Designing an antibody Fv against a Trichodelitschia bisporula cell wall protein

The target was a cell wall protein from Trichodelitschia bisporula, possibly a single domain of it: MRFSVTSLLTFSSLAFSLPIEQQPNANPTETAIQQTTRGLKTLSNSLNALTARNADVVSLSSQIMRNGNGLTSIMREGAYQVRRGPDLNVNEALFLTQPVNDMITQTQQTTQSWSASKRIIIGSGGKTVTLNILNDHLAAAAEFSDAMVAKMPALAKSTAQLYGTRAKMLIETAINEFKRS

The starting Fv, numbered sequentially along each chain: VH: DVQLQESGPSLVKPSQTLSLTCSVTGDAFLFLDWSWIRKFPGNRLEYMGYVDLIGTSNYNPSLKSRISITRDTSKNQYYLDLNSVTTEDTATYYCANTLGEYWGQGTLVTVSA VL: DIVLTQSPATLSVTPGNSVSLSCRASQSVSSALHWYQQKSHESPRLLIKFATTRESGIPSRFSGSGSGTDFTLSINSVETEDFGMYFCQQLRYQTYTFGGGTKLEIK

A model of the two together, with the target as the first chain:
Amino acid sequence: MRFSVTSLLTFSSLAFSLPIEQQPNANPTETAIQQTTRGLKTLSNSLNALTARNADVVSLSSQIMRNGNGLTSIMREGAYQVRRGPDLNVNEALFLTQPVNDMITQTQQTTQSWSASKRIIIGSGGKTVTLNILNDHLAAAAEFSDAMVAKMPALAKSTAQLYGTRAKMLIETAINEFKRS
Amino acid sequence: DVQLQESGPSLVKPSQTLSLTCSVTGDAFLFLDWSWIRKFPGNRLEYMGYVDLIGTSNYNPSLKSRISITRDTSKNQYYLDLNSVTTEDTATYYCANTLGEYWGQGTLVTVSA
Amino acid sequence: DIVLTQSPATLSVTPGNSVSLSCRASQSVSSALHWYQQKSHESPRLLIKFATTRESGIPSRFSGSGSGTDFTLSINSVETEDFGMYFCQQLRYQTYTFGGGTKLEIK
């Protein structure tokens, strides 16, 4: 199955749309969270494939690099769309609690996938490229977190900051594991 | 706008379960992670654990076999249960949100025969 | 286990002078460190979050600095209302450990 970069870099550039009923509560922030979670999952799956018996390390290394850079682009585009979108009201923010928790859970799983693949990646000479990807993820996660906090209602801003910090700490854990090696 | 109030017994016998309730006023209950912290005689603070936005709990490993933190979103309350207490559990117990922005006034719980 | 070591344990100061309180972590907590004040018979009060960000309503004479393992709370021109206990707390690793505290007292 082929992973398409176009599906990760969803820009809504259509000035018109079909006469379709729009889902209530759809907003740029929820979309950005969901796209980030899918990008994290896609990256995790490609990393997990690297540890399989008879893995094609060369082909998978290219795929991991594309998925890693794709995730950076998803988070930065998400941050941009969140900042351009409307402020969230209390009910809209409440609907984000499960999506945000799912994104943190997936971030943790993807960090575990990096850790499990570390020996193969380093043994294949991928340490520097991986650290560059992970540092880009950390910077993009900070941008995404700041954008989300800016749009949250006052009641939710401190929790958005806490969860953004949790996400960044998970990425830092992966960075530190590769630096130690 | 957010106010926290601890309630529960001030005296508990050894081997019993210490049960405390934190009542939260205001609209923030569903948007915060909720923690229990205690202060021992001698001004030592110990973080006990928290319950998160979706009701998942995380505990201090030193307490993990004895502690339960839960919440009831219909009552805007969250709870501490500490089993098998000893005199070493005598402390002032605080509820707070996990970031430490809001604190209850604290309740002294004494464990003695 | 992250250990936070606060020093000094007690700091005596004449009002109007400036002080610095130290918190040292046994391993890096990045910027996930908070500072609290606790006066007698009161609950802790958040002063500084994430090492450097002053909480709303906290006087500008309080400031935080540092990252990684070494953190400082600075109080410029200490006022009589500032006397009490000061605690640091890390939020990077469970169990969100507190330091042992520094008592700020009148000289």

All structures and binding outcomes here came from computation, and none was measured.

1. Swapping T to E at VH position 98, in CDR-H3, left predicted binding about unchanged. T98 had only grazed target L162 and R166, whereas the glutamate formed a salt bridge with R166. However, VH Y50 stopped resting against R166, and VL R92 traded its salt bridge with target E172 for a hydrogen bond to target T173. Gains and losses may have cancelled, and the starting design remained the reference.

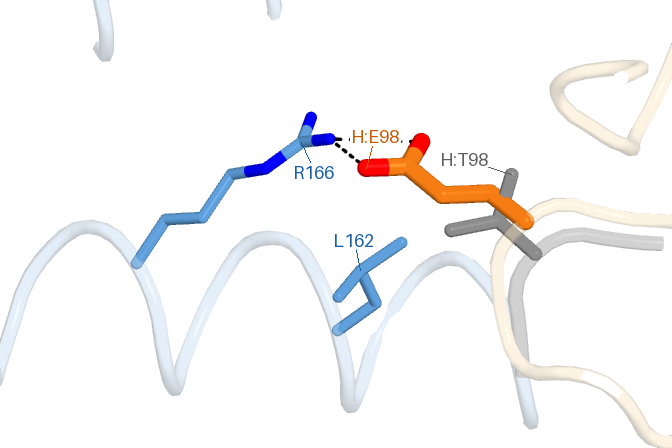
T to E at VH position 98 near target L162 and R166, with the old side chain gray, the new one orange and target residues blue. In every panel, a dashed line is a polar contact in that particular model; the description keeps to bonds found in a majority of the models.

2. R to Y at VL position 92, in CDR-L3, was predicted to boost binding. The arginine had touched target M169 and paired with the charge of target E172. Tyrosine gave up that salt bridge and lay against both residues, suggesting that a broad ring suited this helical surface better than a flexible, charged side chain. This variant became the reference.

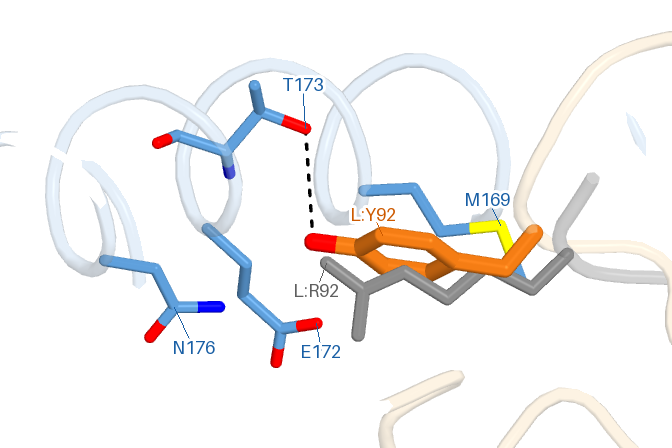
R to Y at VL position 92, with target M169, E172, T173 and N176.

3. With two VH swaps, D to L at position 52 and T to I at position 98, the modelled interface deteriorated sharply. I98 met target L162 as threonine had, and L52, like the aspartate, only skimmed target N101 and Y163, now also brushing R166. Nearby, VH D33 lost its salt bridge with target R166 and its packing with Y163, while VH L53 came away from target T159. These indirect losses probably mattered, but neither swap could be blamed alone, and both were dropped.

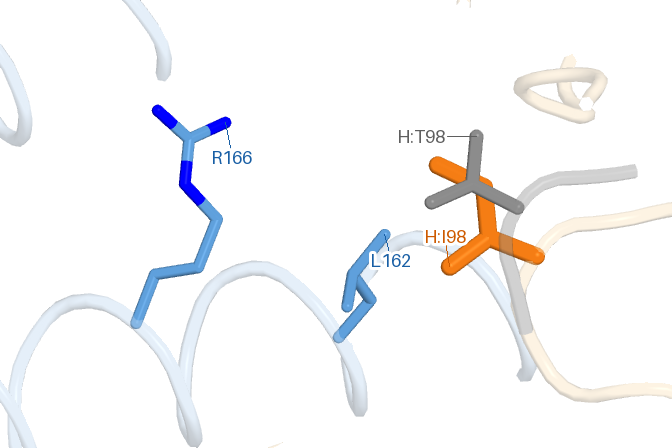
T to I at VH position 98, with target L162 and R166.

4. Changing E to S at VH position 101 was expected to reduce affinity. The glutamate had hydrogen-bonded to target S158, but serine, presumably too short to reach, made no lasting contact. VH T98 also lost its hold on target L162. The reference kept E101.

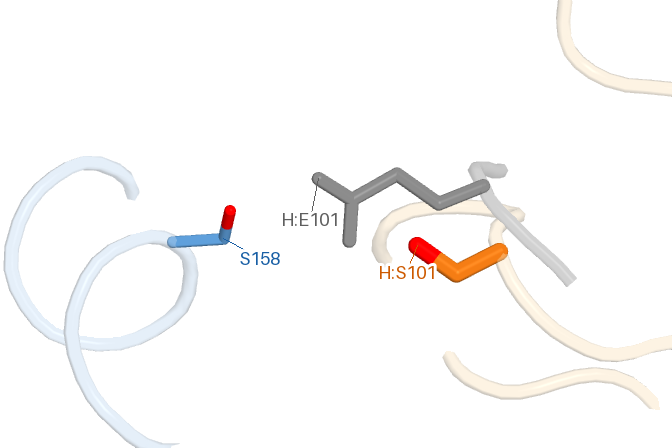
E to S at VH position 101, with target S158.

5. The modelled interface improved with F to L at VH position 31, in CDR-H1. Both side chains nestled among target V90, A93, L94, L155 and A156, and the backbone hydrogen bond to target T159 persisted. The unchanged contacts did not explain the gain, although the smaller leucine may have fitted this hydrophobic patch more comfortably. The swap joined VL Y92 in the reference.

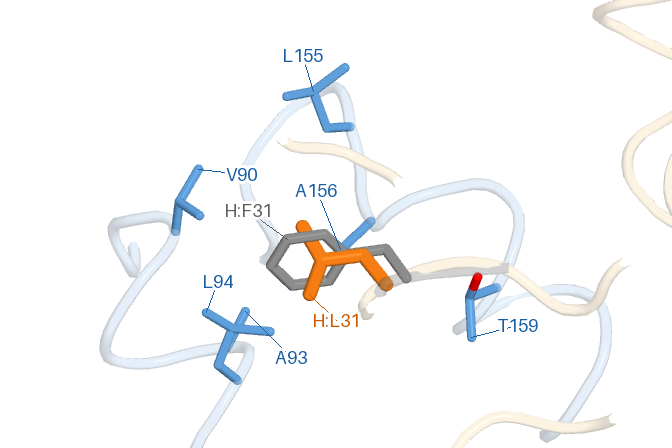
F to L at VH position 31, with target V90, A93, L94, L155, A156 and T159.

6. D to E at VH position 33 made little difference to expected affinity. Glutamate preserved the salt bridge with target R166 and both the hydrogen bond and packing with target Y163, giving up only the contact with L162. Either acid apparently served, and D33 stayed.

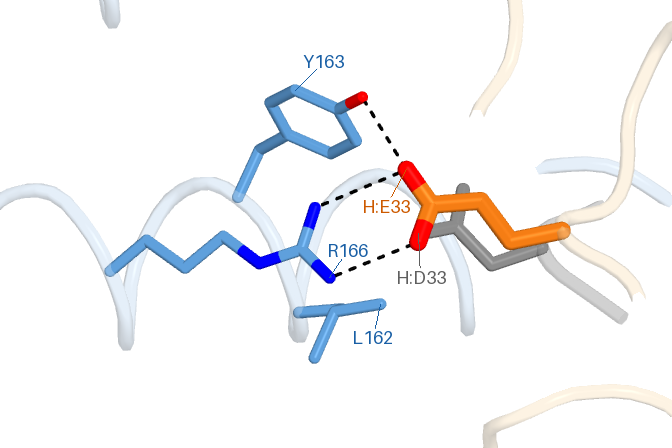
D to E at VH position 33, with target L162, Y163 and R166.

7. At the same VH position 33, D to Y was predicted to diminish binding. The ring contacted target T159, L162 and Y163 and hydrogen-bonded to Y163 and R166, but a neutral residue could not keep the salt bridge. VH Y50 also lost its grip on R166, and VH L31 left target L155. Missing charge and added bulk were both plausible causes, and the variant was set aside.

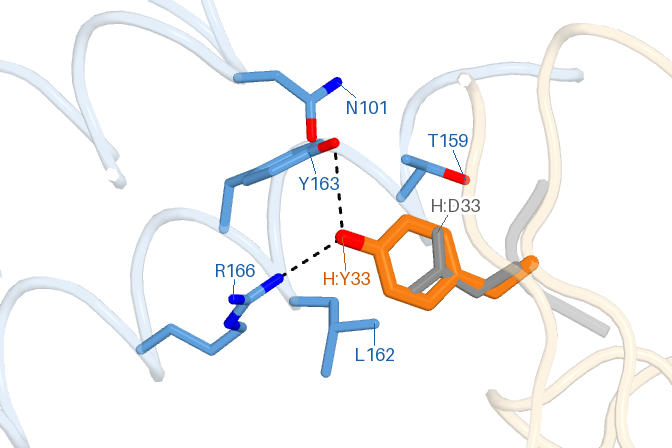
D to Y at VH position 33, with target N101, T159, L162, Y163 and R166.

8. Expected affinity fell steeply with Y to I at VL position 92. In the current reference, tyrosine covered target M169 and E172 and also hydrogen-bonded to E172. Isoleucine retained only M169, and a new contact between VL F50 and target T165 did not compensate. Hydrophobicity alone seemed insufficient without the reach to engage E172, so Y92 was retained.

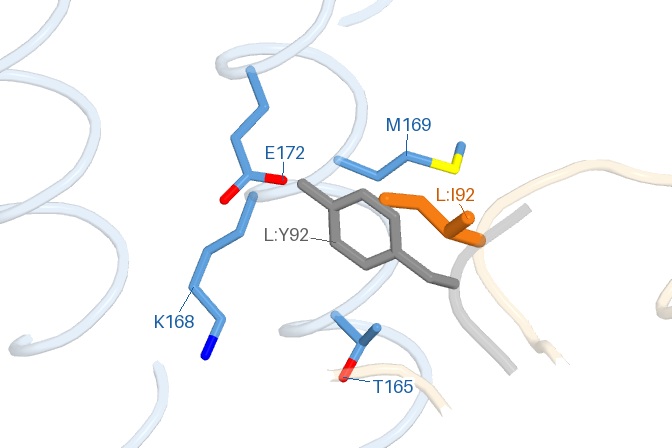
Y to I at VL position 92, with target T165, K168, M169 and E172.

9. Swapping L to F at VH position 53, in CDR-H2, made the modelled interface deteriorate. Phenylalanine kept leucine's contacts with target T97, T159 and Y163 and added V100, while VH I54 picked up T97. Yet VH L31 lost target L155, so the larger ring may have nudged the neighbouring loop out of place. The reference stayed as it was.

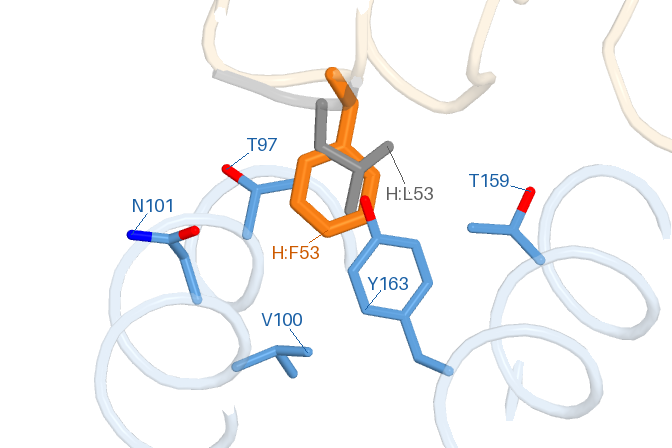
L to F at VH position 53, with target T97, V100, N101, T159 and Y163.

10. Combining D to E at VH position 33 with L to S at VL position 91 left predicted binding roughly level. E33 again held target Y163 and R166. VL L91 had only brushed target T165, and serine brushed T165 and L162. Since E33 alone had also been neutral, VL position 91 appeared to contribute little. Neither swap was adopted.

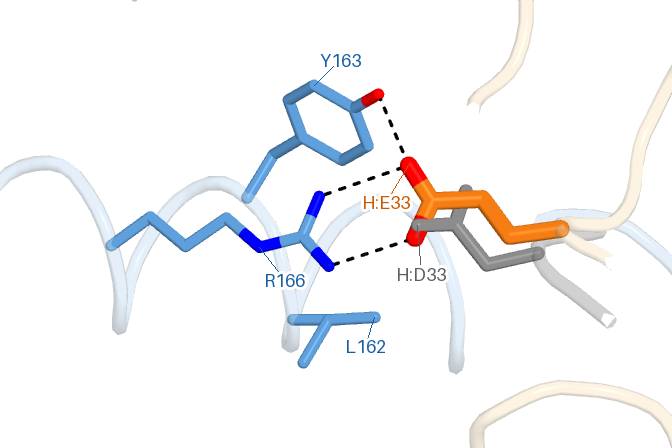
D to E at VH position 33, with target L162, Y163 and R166.

11. Together, Y to D at VH position 50 and I to T at VH position 54 were expected to reduce affinity. Y50 had leaned against target R166 and hydrogen-bonded to it, whereas aspartate, despite its complementary charge, found no stable partner. T54 kept isoleucine's contact with target N101 but lost Q98, and VL Y96 gained target L162. Either loss could have been responsible, and the pair was discarded.

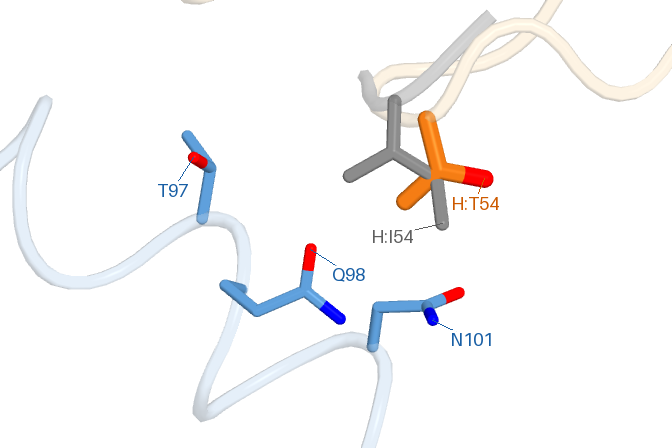
I to T at VH position 54, with target T97, Q98 and N101.

12. L to S at VH position 53 was predicted to diminish binding. Serine still touched target T97 and formed hydrogen bonds to target N101 and Y163, but leucine's packing with T159 and Y163 disappeared. Taken with the phenylalanine variant, this suggested a site for a medium-sized hydrophobic side chain, and L53 stayed.

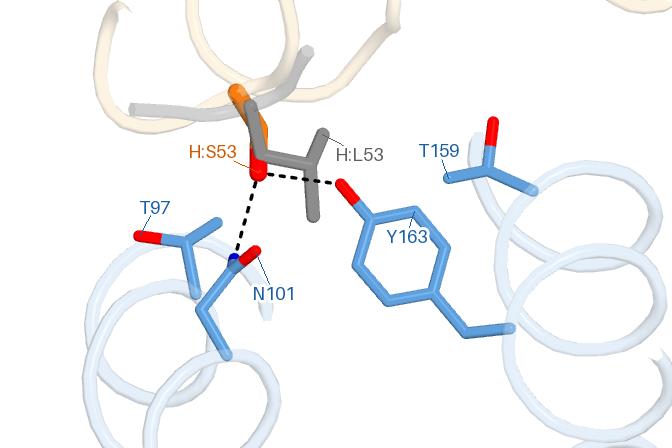
L to S at VH position 53, with target T97, N101, T159 and Y163.

13. The modelled interface held about steady with L to N at VH position 99. Leucine's packing against target S158 and L162 gave way to a hydrogen bond with S158, and the backbone of VH L53 gained one to target Y163. The polar contacts may have offset the lost packing. The reference was unchanged.

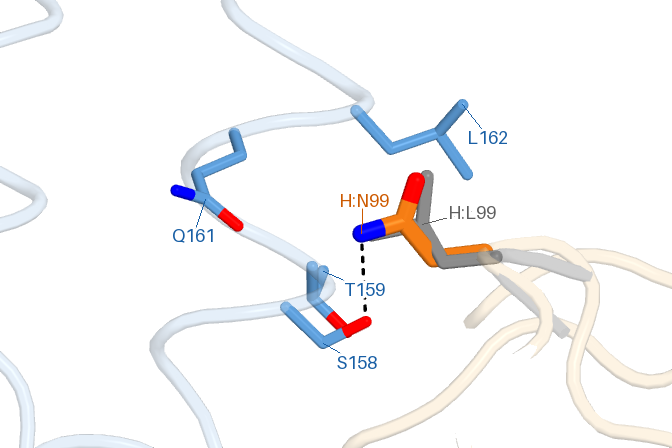
L to N at VH position 99, with target S158, T159, Q161 and L162.

14. D to H at VH position 52 was expected to reduce affinity greatly. Aspartate had scarcely met the target, while histidine pressed against target Y163 and hydrogen-bonded to it, and VL K49 gained a hydrogen bond to target S158. But VH D33 lost its salt bridge with target R166 and its packing with L162 and Y163. This echoed the variant carrying L52, suggesting that D52 helped keep D33 in position, and the aspartate was kept.

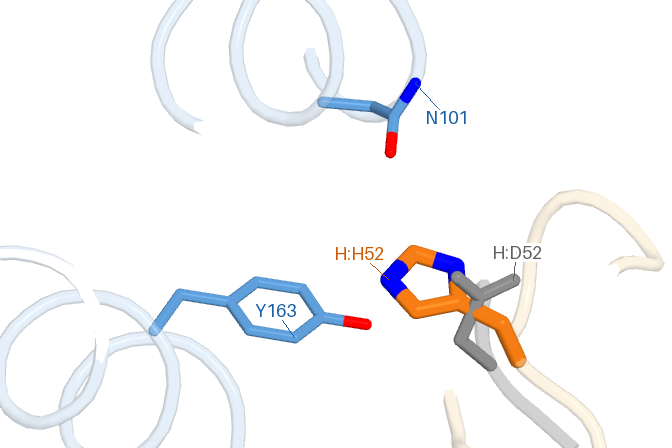
D to H at VH position 52, with target N101 and Y163.

15. Predicted binding hardly moved with Y to F at VH position 50. Removing the hydroxyl cost the hydrogen bond to target R166, but the ring still lay against the arginine. The aromatic face therefore seemed to be the useful part. Y50 remained in the reference.

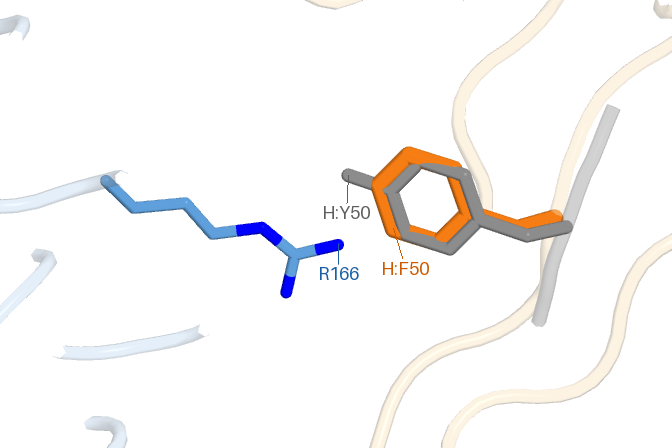
Y to F at VH position 50, with target R166.

16. L to Q at VH position 32, paired with Y to W at VL position 92, was predicted to boost binding. L32 had made only glancing contact with target L155, S158 and T159, whereas glutamine hydrogen-bonded to S158 and the L155 backbone. Tryptophan lacked tyrosine's hydrogen bond to target E172 but spread across T165, K168, M169 and E172. The new polar bonds, the wider ring or both could have supplied the gain, and both swaps entered the reference.

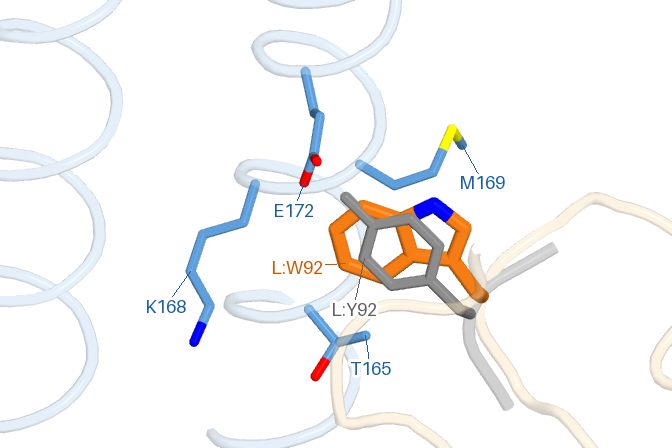
Y to W at VL position 92, with target T165, K168, M169 and E172.

17. Two VH swaps, L to G at position 30 and I to V at position 54, left expected affinity much the same. Leucine had rested against target L94, while glycine only skirted L94 and T97. Valine kept isoleucine's contacts with target Q98 and N101. The trimming seemed tolerated, at least in combination, but was not carried forward.

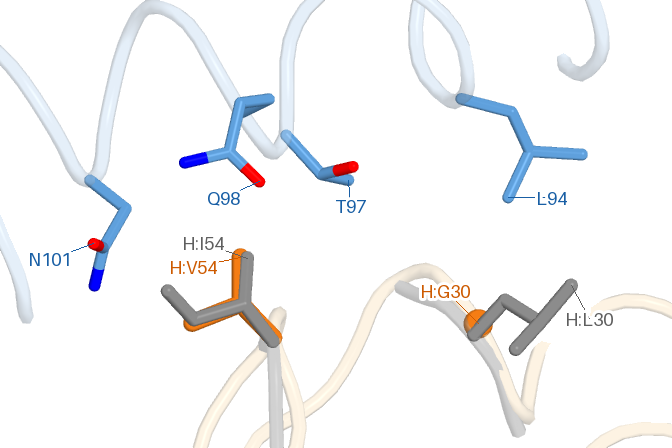
I to V at VH position 54 and L to G at VH position 30, with target L94, T97, Q98 and N101.

The best design overall was variant 16, which differed from the start by F to L at VH position 31, L to Q at VH position 32 and R to W at VL position 92. It was predicted to bind far better than the starting Fv, with a confidently modelled interface.

Its sequence: VH: DVQLQESGPSLVKPSQTLSLTCSVTGDAFLLQDWSWIRKFPGNRLEYMGYVDLIGTSNYNPSLKSRISITRDTSKNQYYLDLNSVTTEDTATYYCANTLGEYWGQGTLVTVSA VL: DIVLTQSPATLSVTPGNSVSLSCRASQSVSSALHWYQQKSHESPRLLIKFATTRESGIPSRFSGSGSGTDFTLSINSVETEDFGMYFCQQLWYQTYTFGGGTKLEIK

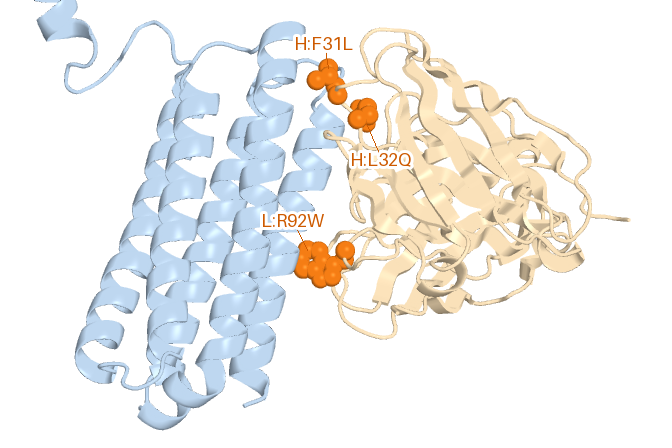
The whole final complex, with the target pale blue, the binder pale orange and side chains that differ from the start as orange spheres.

Around target Y163 and R166, the predictions favored an acid at VH position 33, an aromatic ring at VH position 50 and aspartate at VH position 52. They favored leucine at VH position 31, in the hydrophobic patch around target L94 and L155, and at VH position 53, against target T97, T159 and Y163. Target S158 suited polar partners with enough reach: VH E101 and possibly VH Q32. Over target M169 and E172, the preference was for a large aromatic at VL position 92, either tyrosine or, tested only alongside VH Q32, tryptophan.

The swaps to avoid, by these predictions, were bulkier residues at VH position 52, tyrosine at VH position 33, phenylalanine or serine at VH position 53, serine at VH position 101 and isoleucine at VL position 92. Extra contacts generally did not pay when they came with disruption of the network around target R166.